The target is a TusA family sulfurtransferase from Devosiaceae.

Target sequence: MPLRWPAPAPPAPASASPTIPTPASASIGCWCLTTDPQTLDCRGLKCPLPVLKLEKRLDETASGAQFVVLATDPMARIDIPLHCRQHGHACTVSEADGVLRFAIVHA

Starting binder: GKEEILELLRVLKEKGVEGVREEFKNLEVEFDVDPDDGTRYLGIYLPYDDYVVIRLDKNGRWKGYLRFRGNMWIVRASSFDEAVDKLLEVVRNQ

The predicted pose of the binder on its target:
């Protein structure tokens, strides 16, 4: 089939690493940011990536599942609650030190 | 608006990402890979914070995402072409 999706480019030094940028506005010590499987860390990601990763997690979990999304792009304050509202998931938003925190319950 | 998004999606289907870059030079197009599981995302940013995203996970499953007119749609597909076709149908019904 013709390739309509770009082939992976050779890695560029800074941008080719599949990295989530280090949170510039938060330190691990300032947050209870343990390696909790119920935390989806989207800090440093530009929208719409946080809501897309949320959708992926919701697709993999059952009703009643609870988790937290962390994000730093201000647009996530719009996208994530919109997605939750459209699909009936509970979503509570808070913010500290430039980090948005979404507490979500899978409908 | 609607007609521009329809033309964008037709170009994406017929000519792929490079066609979009050539014919829609003012749109921001990004490609990213989720480091946790290798999921690939192609994102095209539109005016008014709208977007089109095509996702491919490492198991070969496709999804399309559309934000348009204050709403969001998600389509599942078995190929890139099917994902784009389903997004075209969503936009046509708006």
């Amino acid at each position: 089939m013709p390739l309509r999706w770009p082939a992976p480019a050779p890695p560029a030094p800074a941008s080719a690493s599949p990295t989530i940028p280090t949170p510039a506005s938060a330190s691990i010590g300032c947050w209870c940011l343990t390696t909790d499987p119920q935390t989806l860390d989207c800090r440093g990601l530009k929208c719409p990536l946080p809501v897309l990763k949320l959708e992926k997690r919701l697709d993999e979990t059952a009703s009643g599942a609870q988790f937290v999304v962390l994000a730093t792009d201000p647009m996530a304050r719009i996208d994530i609650p919109l997605h939750c509202r459209q699909h009936g998931h509970a979503c509570t938003v808070s913010e500290a030190d430039g980090v948005l925190r979404f507490a979500i319950v899978h409908a | 608006g609607k007609e521009e998004i329809l033309e964008l999606l037709r170009v994406l289907k017929e000519k792929g990402v490079e066609g979009v870059r050539e014919e829609f030079k003012n749109l921001e197009v990004e490609f990213d890979v989720d480091p946790d599981d290798g999921t690939r995302y192609l994102g095209i940013y539109l005016p008014y914070d709208d977007y089109v995203v095509i996702r491919l996970d490492k198991n070969g499953r496709w999804k399309g995402y559309l934000r348009f007119r204050g709403n969001m749609w998600i389509v599942r597909a078995s190929s890139f072409d099917e994902a784009v076709d389903k997004l075209l149908e969503v936009v046509r019904n708006q």

Every structure and outcome here is a computed prediction, and none has been tested in the lab.

## Round 1

Which way, if any, does the binder mutation pair Pro35Leu/Ile54Leu move predicted binding? Downward, so the starting design remains the current lead. Ile54, on strand 3, originally rests against target Trp5, while loop residue Pro35 has no lasting contact. The variant cannot be placed reliably on the target, so its contacts offer no explanation.

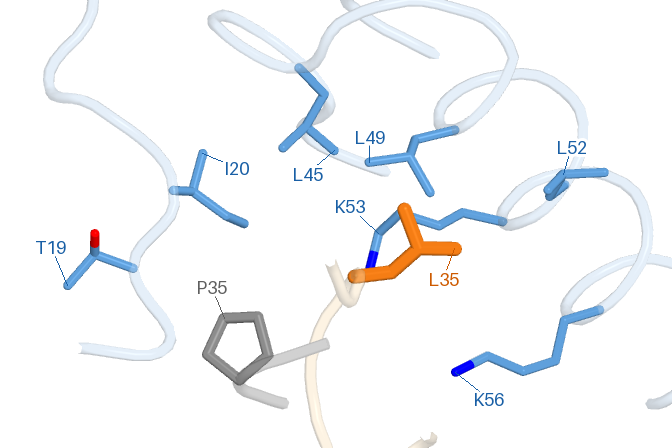
Pro35Leu overlaid on the earlier pose near target Leu49, Leu52 and Lys53, with the old side chain gray, the new one orange and target residues blue. Each close-up shows one of several predicted models, with close polar atoms joined by dashes; some don't hold up in repeat predictions, and the text doesn't count them.

## Round 2

Is Lys13Tyr/Asp49Phe predicted to make a better, worse or equivalent binder? About equivalent, and the lead stays. Position 13, in helix 1, keeps its backbone hydrogen bond to target Arg4, which needs no particular side chain. Loop position 49 lies against target Met75 either way.

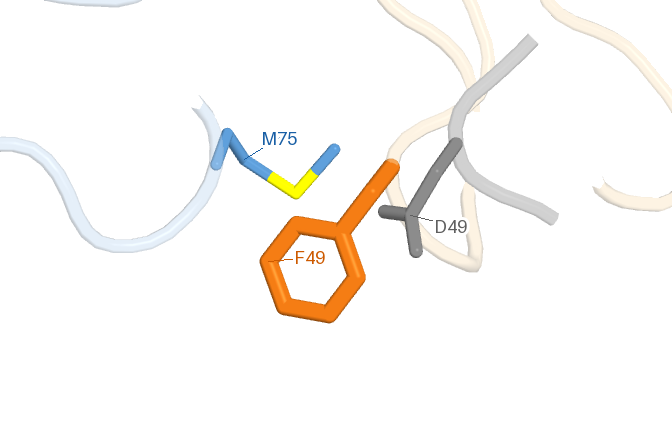
Asp49Phe beside target Met75.

## Round 3

Up, down or flat: what does Asp32Tyr/Asp49His do to modelled binding? Up, by a lot, and this becomes the current lead. On strand 1, Asp32 only grazes target Leu49, whereas Tyr32 packs against both Leu45 and Leu49. His49 keeps the contact with target Met75. An aromatic ring plausibly suits those leucines better than a charge does, though the two mutations are not tested apart.

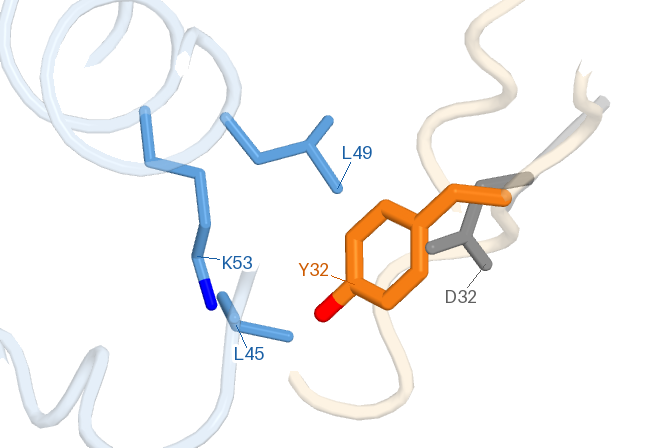
Asp32Tyr with target Leu45, Leu49 and Lys53.

## Round 4

In what direction does Val17Asn/Tyr32Gln take predicted binding? Sharply downward. Position 17, in helix 2, remains peripheral. Gln32 still meets target Leu49 but loses Leu45, and the binder shifts, taking its Thr39 and Arg55 off target Lys56. Replacing two hydrophobic side chains with amides may cost both packing and stability.

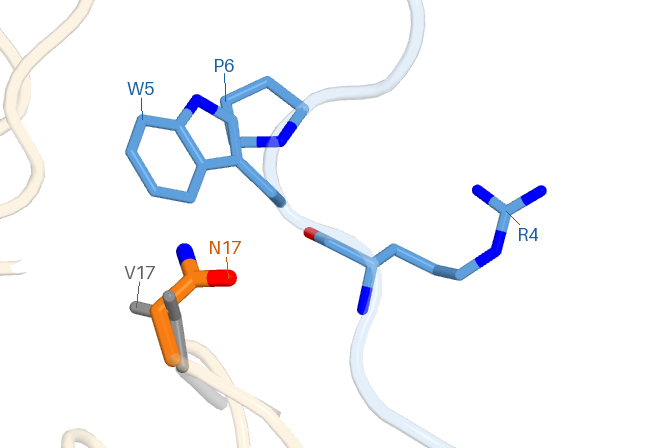
Val17Asn near target Arg4, Trp5 and Pro6.

## Round 5

How does Asp36Ala/Thr39Ser compare with the current lead? It is a worse binder in the model. Loop residue 36 gives up its salt bridge to target Lys53. On strand 2, serine lacks threonine's methyl group and only skims target Lys56, where Thr39 packs. Either loss could contribute.

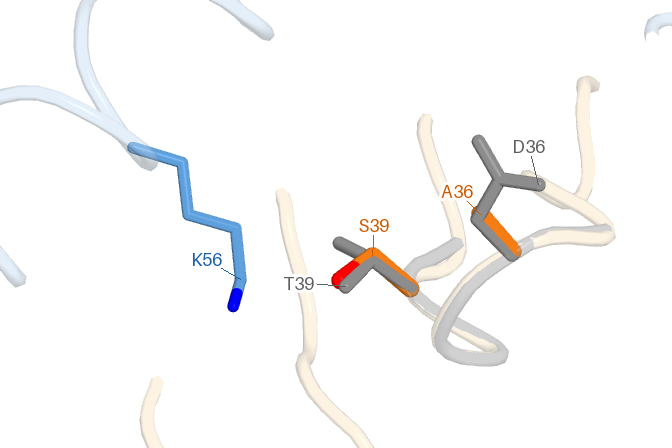
Asp36Ala/Thr39Ser near target Lys56, with the old binder overlaid on the new pose.

## Round 6

Does Arg40Lys/His49Gly send computed binding up or down, or leave it flat? Down. Lys40, on strand 2, lies against target Trp5 as arginine does, but Gly49 all but loses target Met75. With no side chain, glycine offers little packing surface and may also loosen the loop.

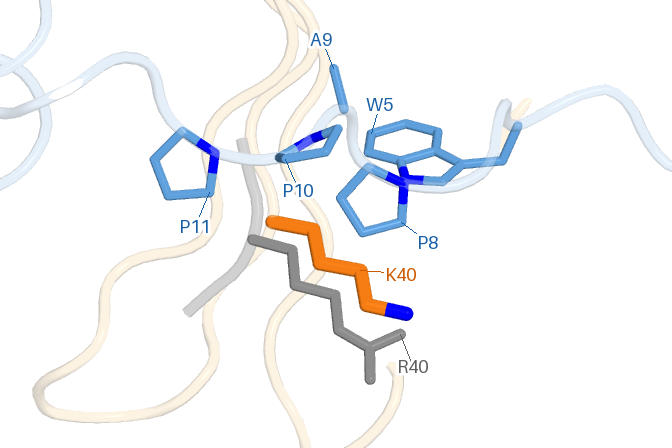
Arg40Lys beside target Trp5 and Pro8.

## Round 7

Where does Arg55Trp/Trp62Met move expected binding? Downward. On strand 3, Arg55 pairs with target Glu55 and leans on Lys56; tryptophan instead packs against Leu52 and Glu55. On strand 4, Met62 scarcely reaches target Trp5, which Trp62 sits against. The binder shifts, and its new contacts apparently fail to repay the losses.

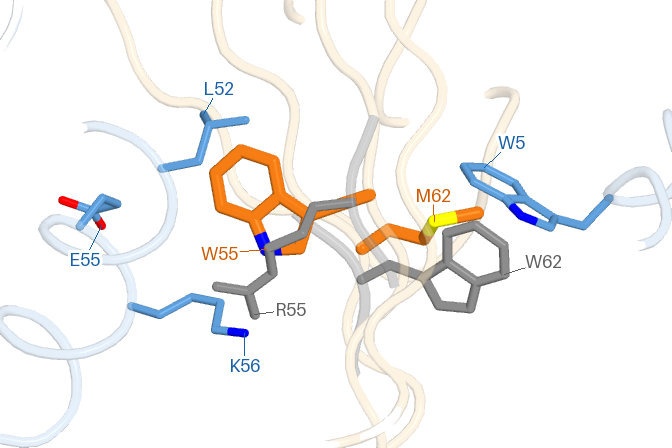
Arg55Trp/Trp62Met with target Trp5, Leu52, Glu55 and Lys56.

## Round 8

Does Tyr41Asn/His49Met give a better, worse or equivalent binder? Worse, by prediction. Tyr41, on strand 2, covers target Leu49 and Leu52, which asparagine merely brushes, and binder Arg55 loses its salt bridge to target Glu55. Met49 retains target Met75. A small polar side chain probably suits the leucines poorly.

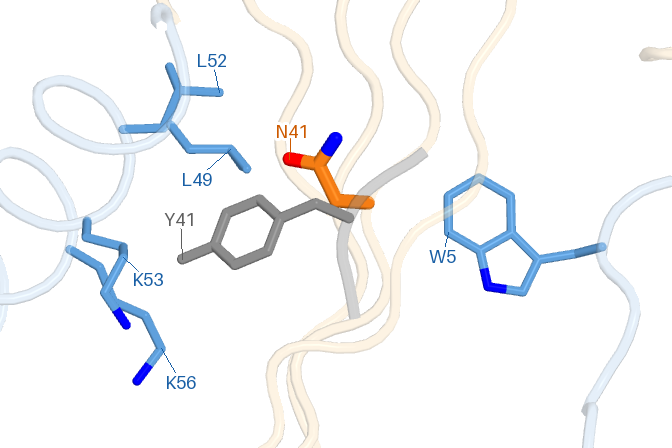
Tyr41Asn facing target Trp5, Leu49 and Leu52.

## Round 9

Is predicted binding up, down or flat with Asp34Glu/Thr39Lys? Far down. In the lead, Asp34 on strand 1 forms a salt bridge with target Lys53, and Thr39 touches target Lys56. Another lysine here could be repelled, but without a trustworthy pose for the variant, that is a guess.

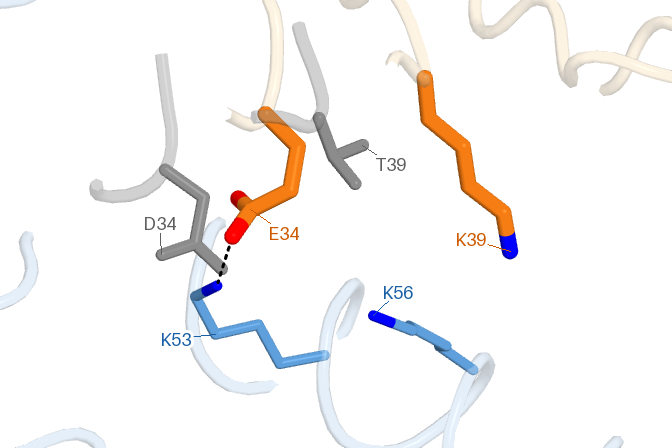
Asp34Glu/Thr39Lys with target Lys53 and Lys56.

## Round 10

Which way does Ile54Phe/Asp57Glu, both on strand 3, push modelled binding? Neither way; it stays about level and the lead is unchanged. Phe54 loses target Trp5, and Glu57 brings its negative charge near target Asp59. The binder shifts and picks up target Met1, Leu3 and Arg4, which may compensate.

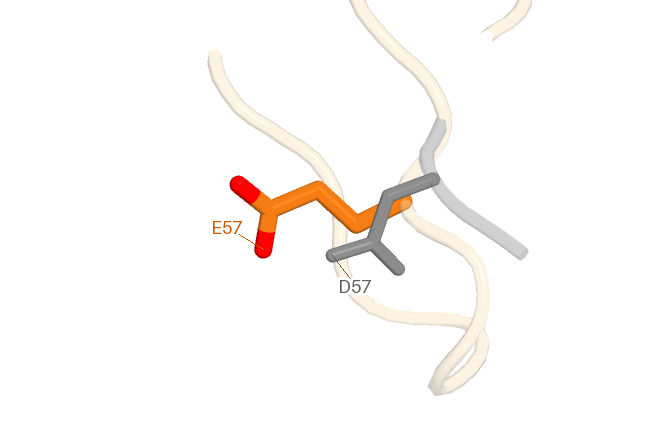
Asp57Glu with the old binder overlaid on the new pose and no target residue close enough to draw.

## Round 11

How does Tyr45Asp/Met72Leu rate against the current lead? It is predicted to bind worse. On strand 2, Tyr45 rests on target Pro48, while aspartate finds no steady partner. On strand 5, Leu72 gains target Val51 where methionine makes only glancing contacts. That seems insufficient as the binder shifts and its Phe31 leaves target Trp5.

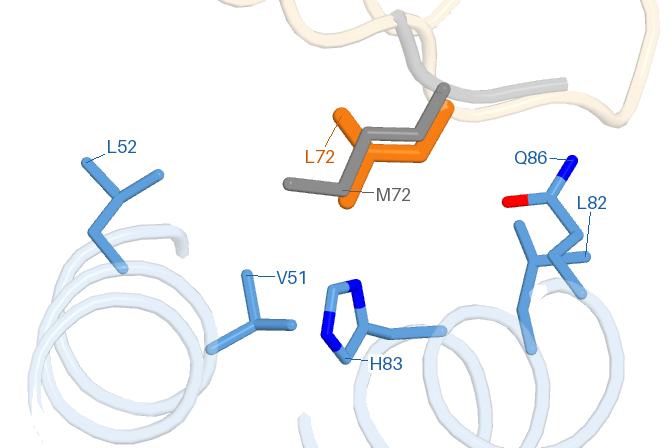
Met72Leu among target Val51, Leu52, His83 and Gln86.

## Round 12

Up, down or flat for computed binding with Asp36Pro/Arg76Lys? Down. Proline removes the salt bridge to target Lys53. On strand 5, Lys76 keeps arginine's charge but not its salt bridge to target Asp59, suggesting that reach and geometry matter too.

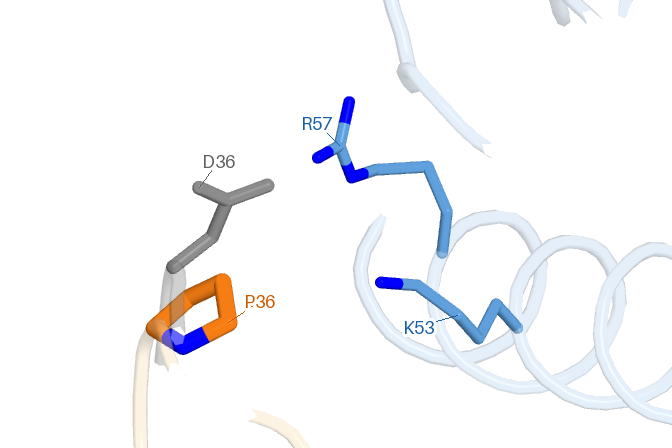
Asp36Pro near target Lys53 and Arg57.

## Round 13

Is Tyr32Phe/His49Trp expected to bind better, worse or equally well? Much worse. Phe32 keeps target Leu49 but loses Leu45, Trp49 still meets target Met75, and the pose shifts. The missing hydroxyl or the bulkier loop could be responsible; the contacts do not settle which.

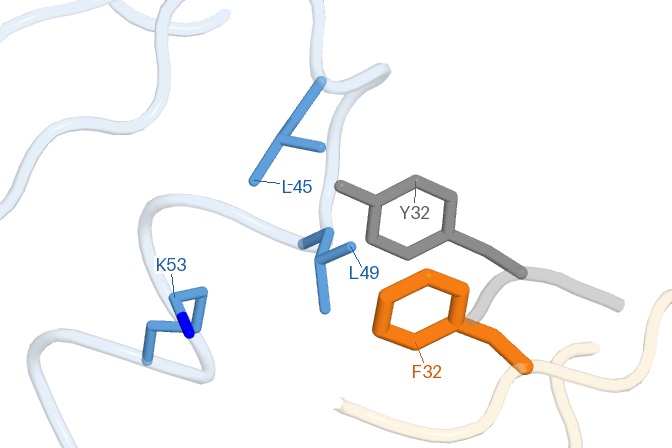
Tyr32Phe with target Leu45, Leu49 and Lys53.

## Round 14

In what direction does Tyr65Thr/Arg67Asn move predicted binding? Downward. Both mutations shorten side chains on strand 4. Thr65 keeps target Leu52 but loses tyrosine's packing and hydrogen bond with Glu55, and Asn67 forfeits the salt bridge to target Asp79. Binder His49 picks up Asp79, apparently without making up the difference.

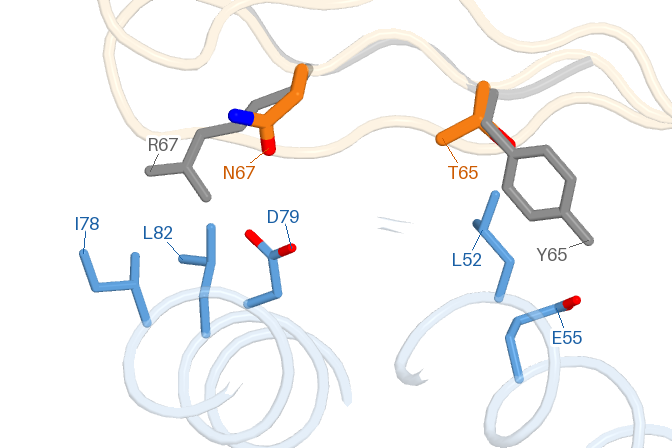
Tyr65Thr/Arg67Asn facing target Leu52, Glu55 and Asp79.

## Round 15

Does modelled binding go up, go down or stay flat with Gly43Ile/Tyr65Phe? Up, and both mutations join the current lead. Gly43, on strand 2, has no stable contact, but isoleucine reaches target Pro48 and Leu49. Phe65 still packs against target Leu52 and Glu55, without the hydrogen bond. Binder Glu28 and Tyr45 also engage target Lys46. Filling a hydrophobic gap is a plausible explanation, although neither mutation is tested alone.

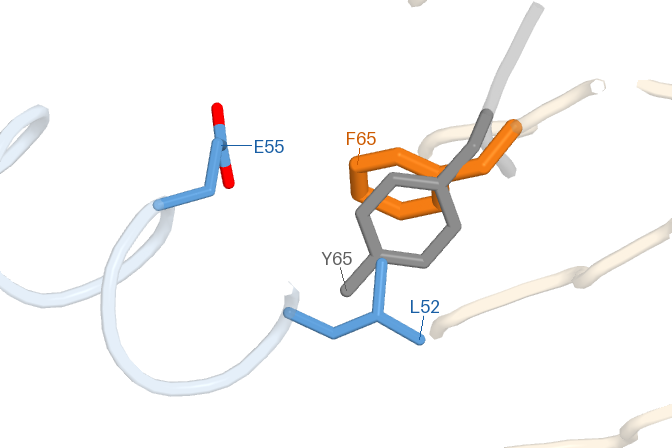
Tyr65Phe beside target Leu52 and Glu55.

## Round 16

Better, worse or equivalent: what is predicted for Tyr32Ile/Asp36Trp? Roughly equivalent, so the lead stands. Ile32 holds target Leu49 but not Leu45, and Trp36 drops the salt bridge to target Lys53. Neither lost contact looks essential in this design, a caution against blaming them alone for earlier declines.

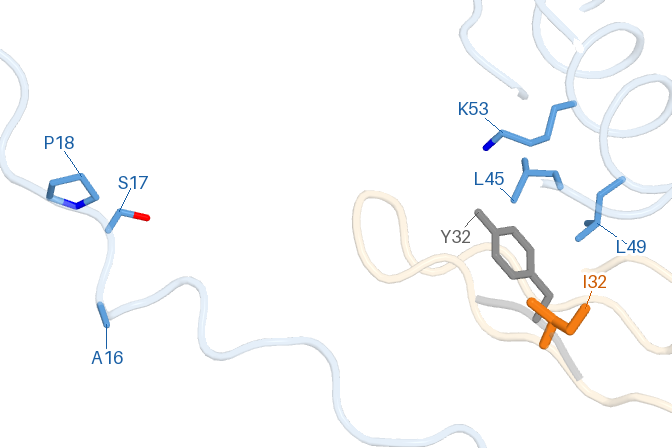
Tyr32Ile near target Leu45, Leu49 and Lys53.

## Round 17

Where does His49Asp/Arg55Asn take expected binding? It stays about put, and neither mutation is kept. Asp49 still touches target Met75. Asn55 loses arginine's salt bridge to target Glu55, its packing against Lys56 and its hydrogen bond to the Leu52 backbone. Binder Lys63 now packs against Glu55, but the contacts do not fully explain this tolerance.

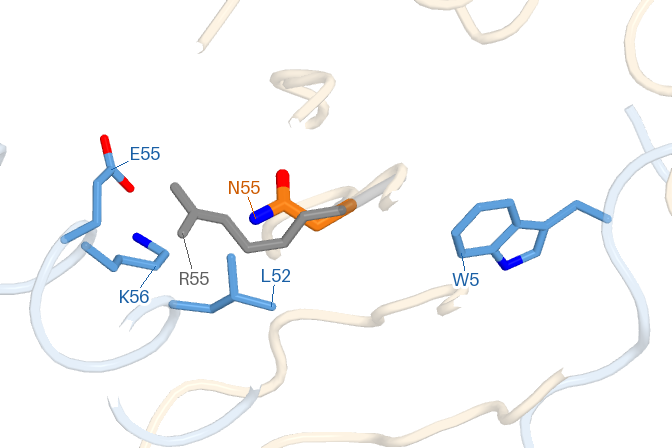
Arg55Asn with target Trp5, Leu52, Glu55 and Lys56.

## Round 18

Up, down or flat: how does Tyr32Phe/Val53Met affect predicted binding? Steeply down. Phe32 again loses target Leu45, yet so does the tolerated Ile32, so that alone is no explanation. On strand 3, Met53 meets target Leu52 as valine does, though its longer chain might fit less well.

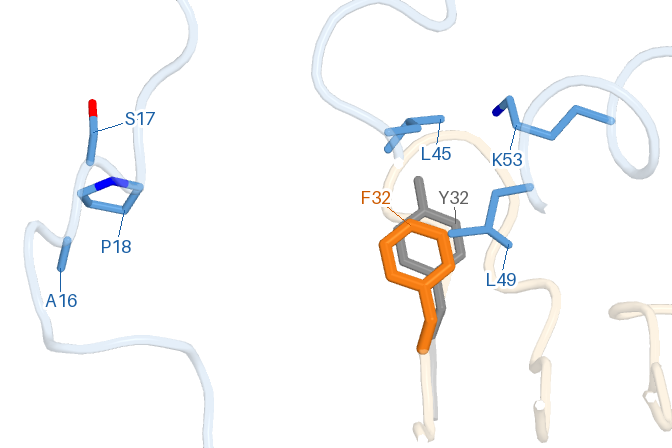
Tyr32Phe near target Pro18, Leu45 and Leu49.

## What this target wants

The best design overall comes from round 15. It carries Asp32Tyr/Gly43Ile/Asp49His/Tyr65Phe and is predicted to bind far better than the start, with a confidently modelled interface.

Final binder: GKEEILELLRVLKEKGVEGVREEFKNLEVEFYVDPDDGTRYLIIYLPYHDYVVIRLDKNGRWKGFLRFRGNMWIVRASSFDEAVDKLLEVVRNQ

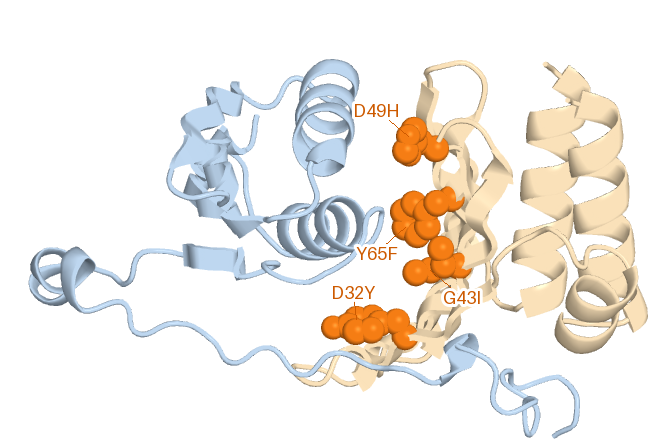
The final complex, with the target pale blue, the binder pale orange and side chains that differ from the start as orange spheres.

The predictions favor hydrophobic cover for target Leu45, Pro48, Leu49 and Leu52, supplied by binder rings at 32, 41, 51 and 65 and branched side chains at 43 and 53. At 32, tyrosine is favored and isoleucine appears tolerated, while both variants containing phenylalanine fare much worse. Target Trp5 draws another hydrophobic cluster, including binder Phe31, Leu42, Ile54 and Trp62.

Around these patches, the models favor complementary charges: binder acids at 28, 34 and 37 for target Lys46, Lys53 and Lys56, and binder Lys63, Arg67 and Arg76 for the target's acidic Glu55, Asp59 and Asp79. Binder positions 36, 49 and 55 accept some alternatives.

Because mutations come in pairs, individual warnings are tentative. Still, the predictions argue against small polar replacements for the binder's interface rings, glycine at 49, shorter side chains at 67 and 76, and added positive charge facing the target's lysines.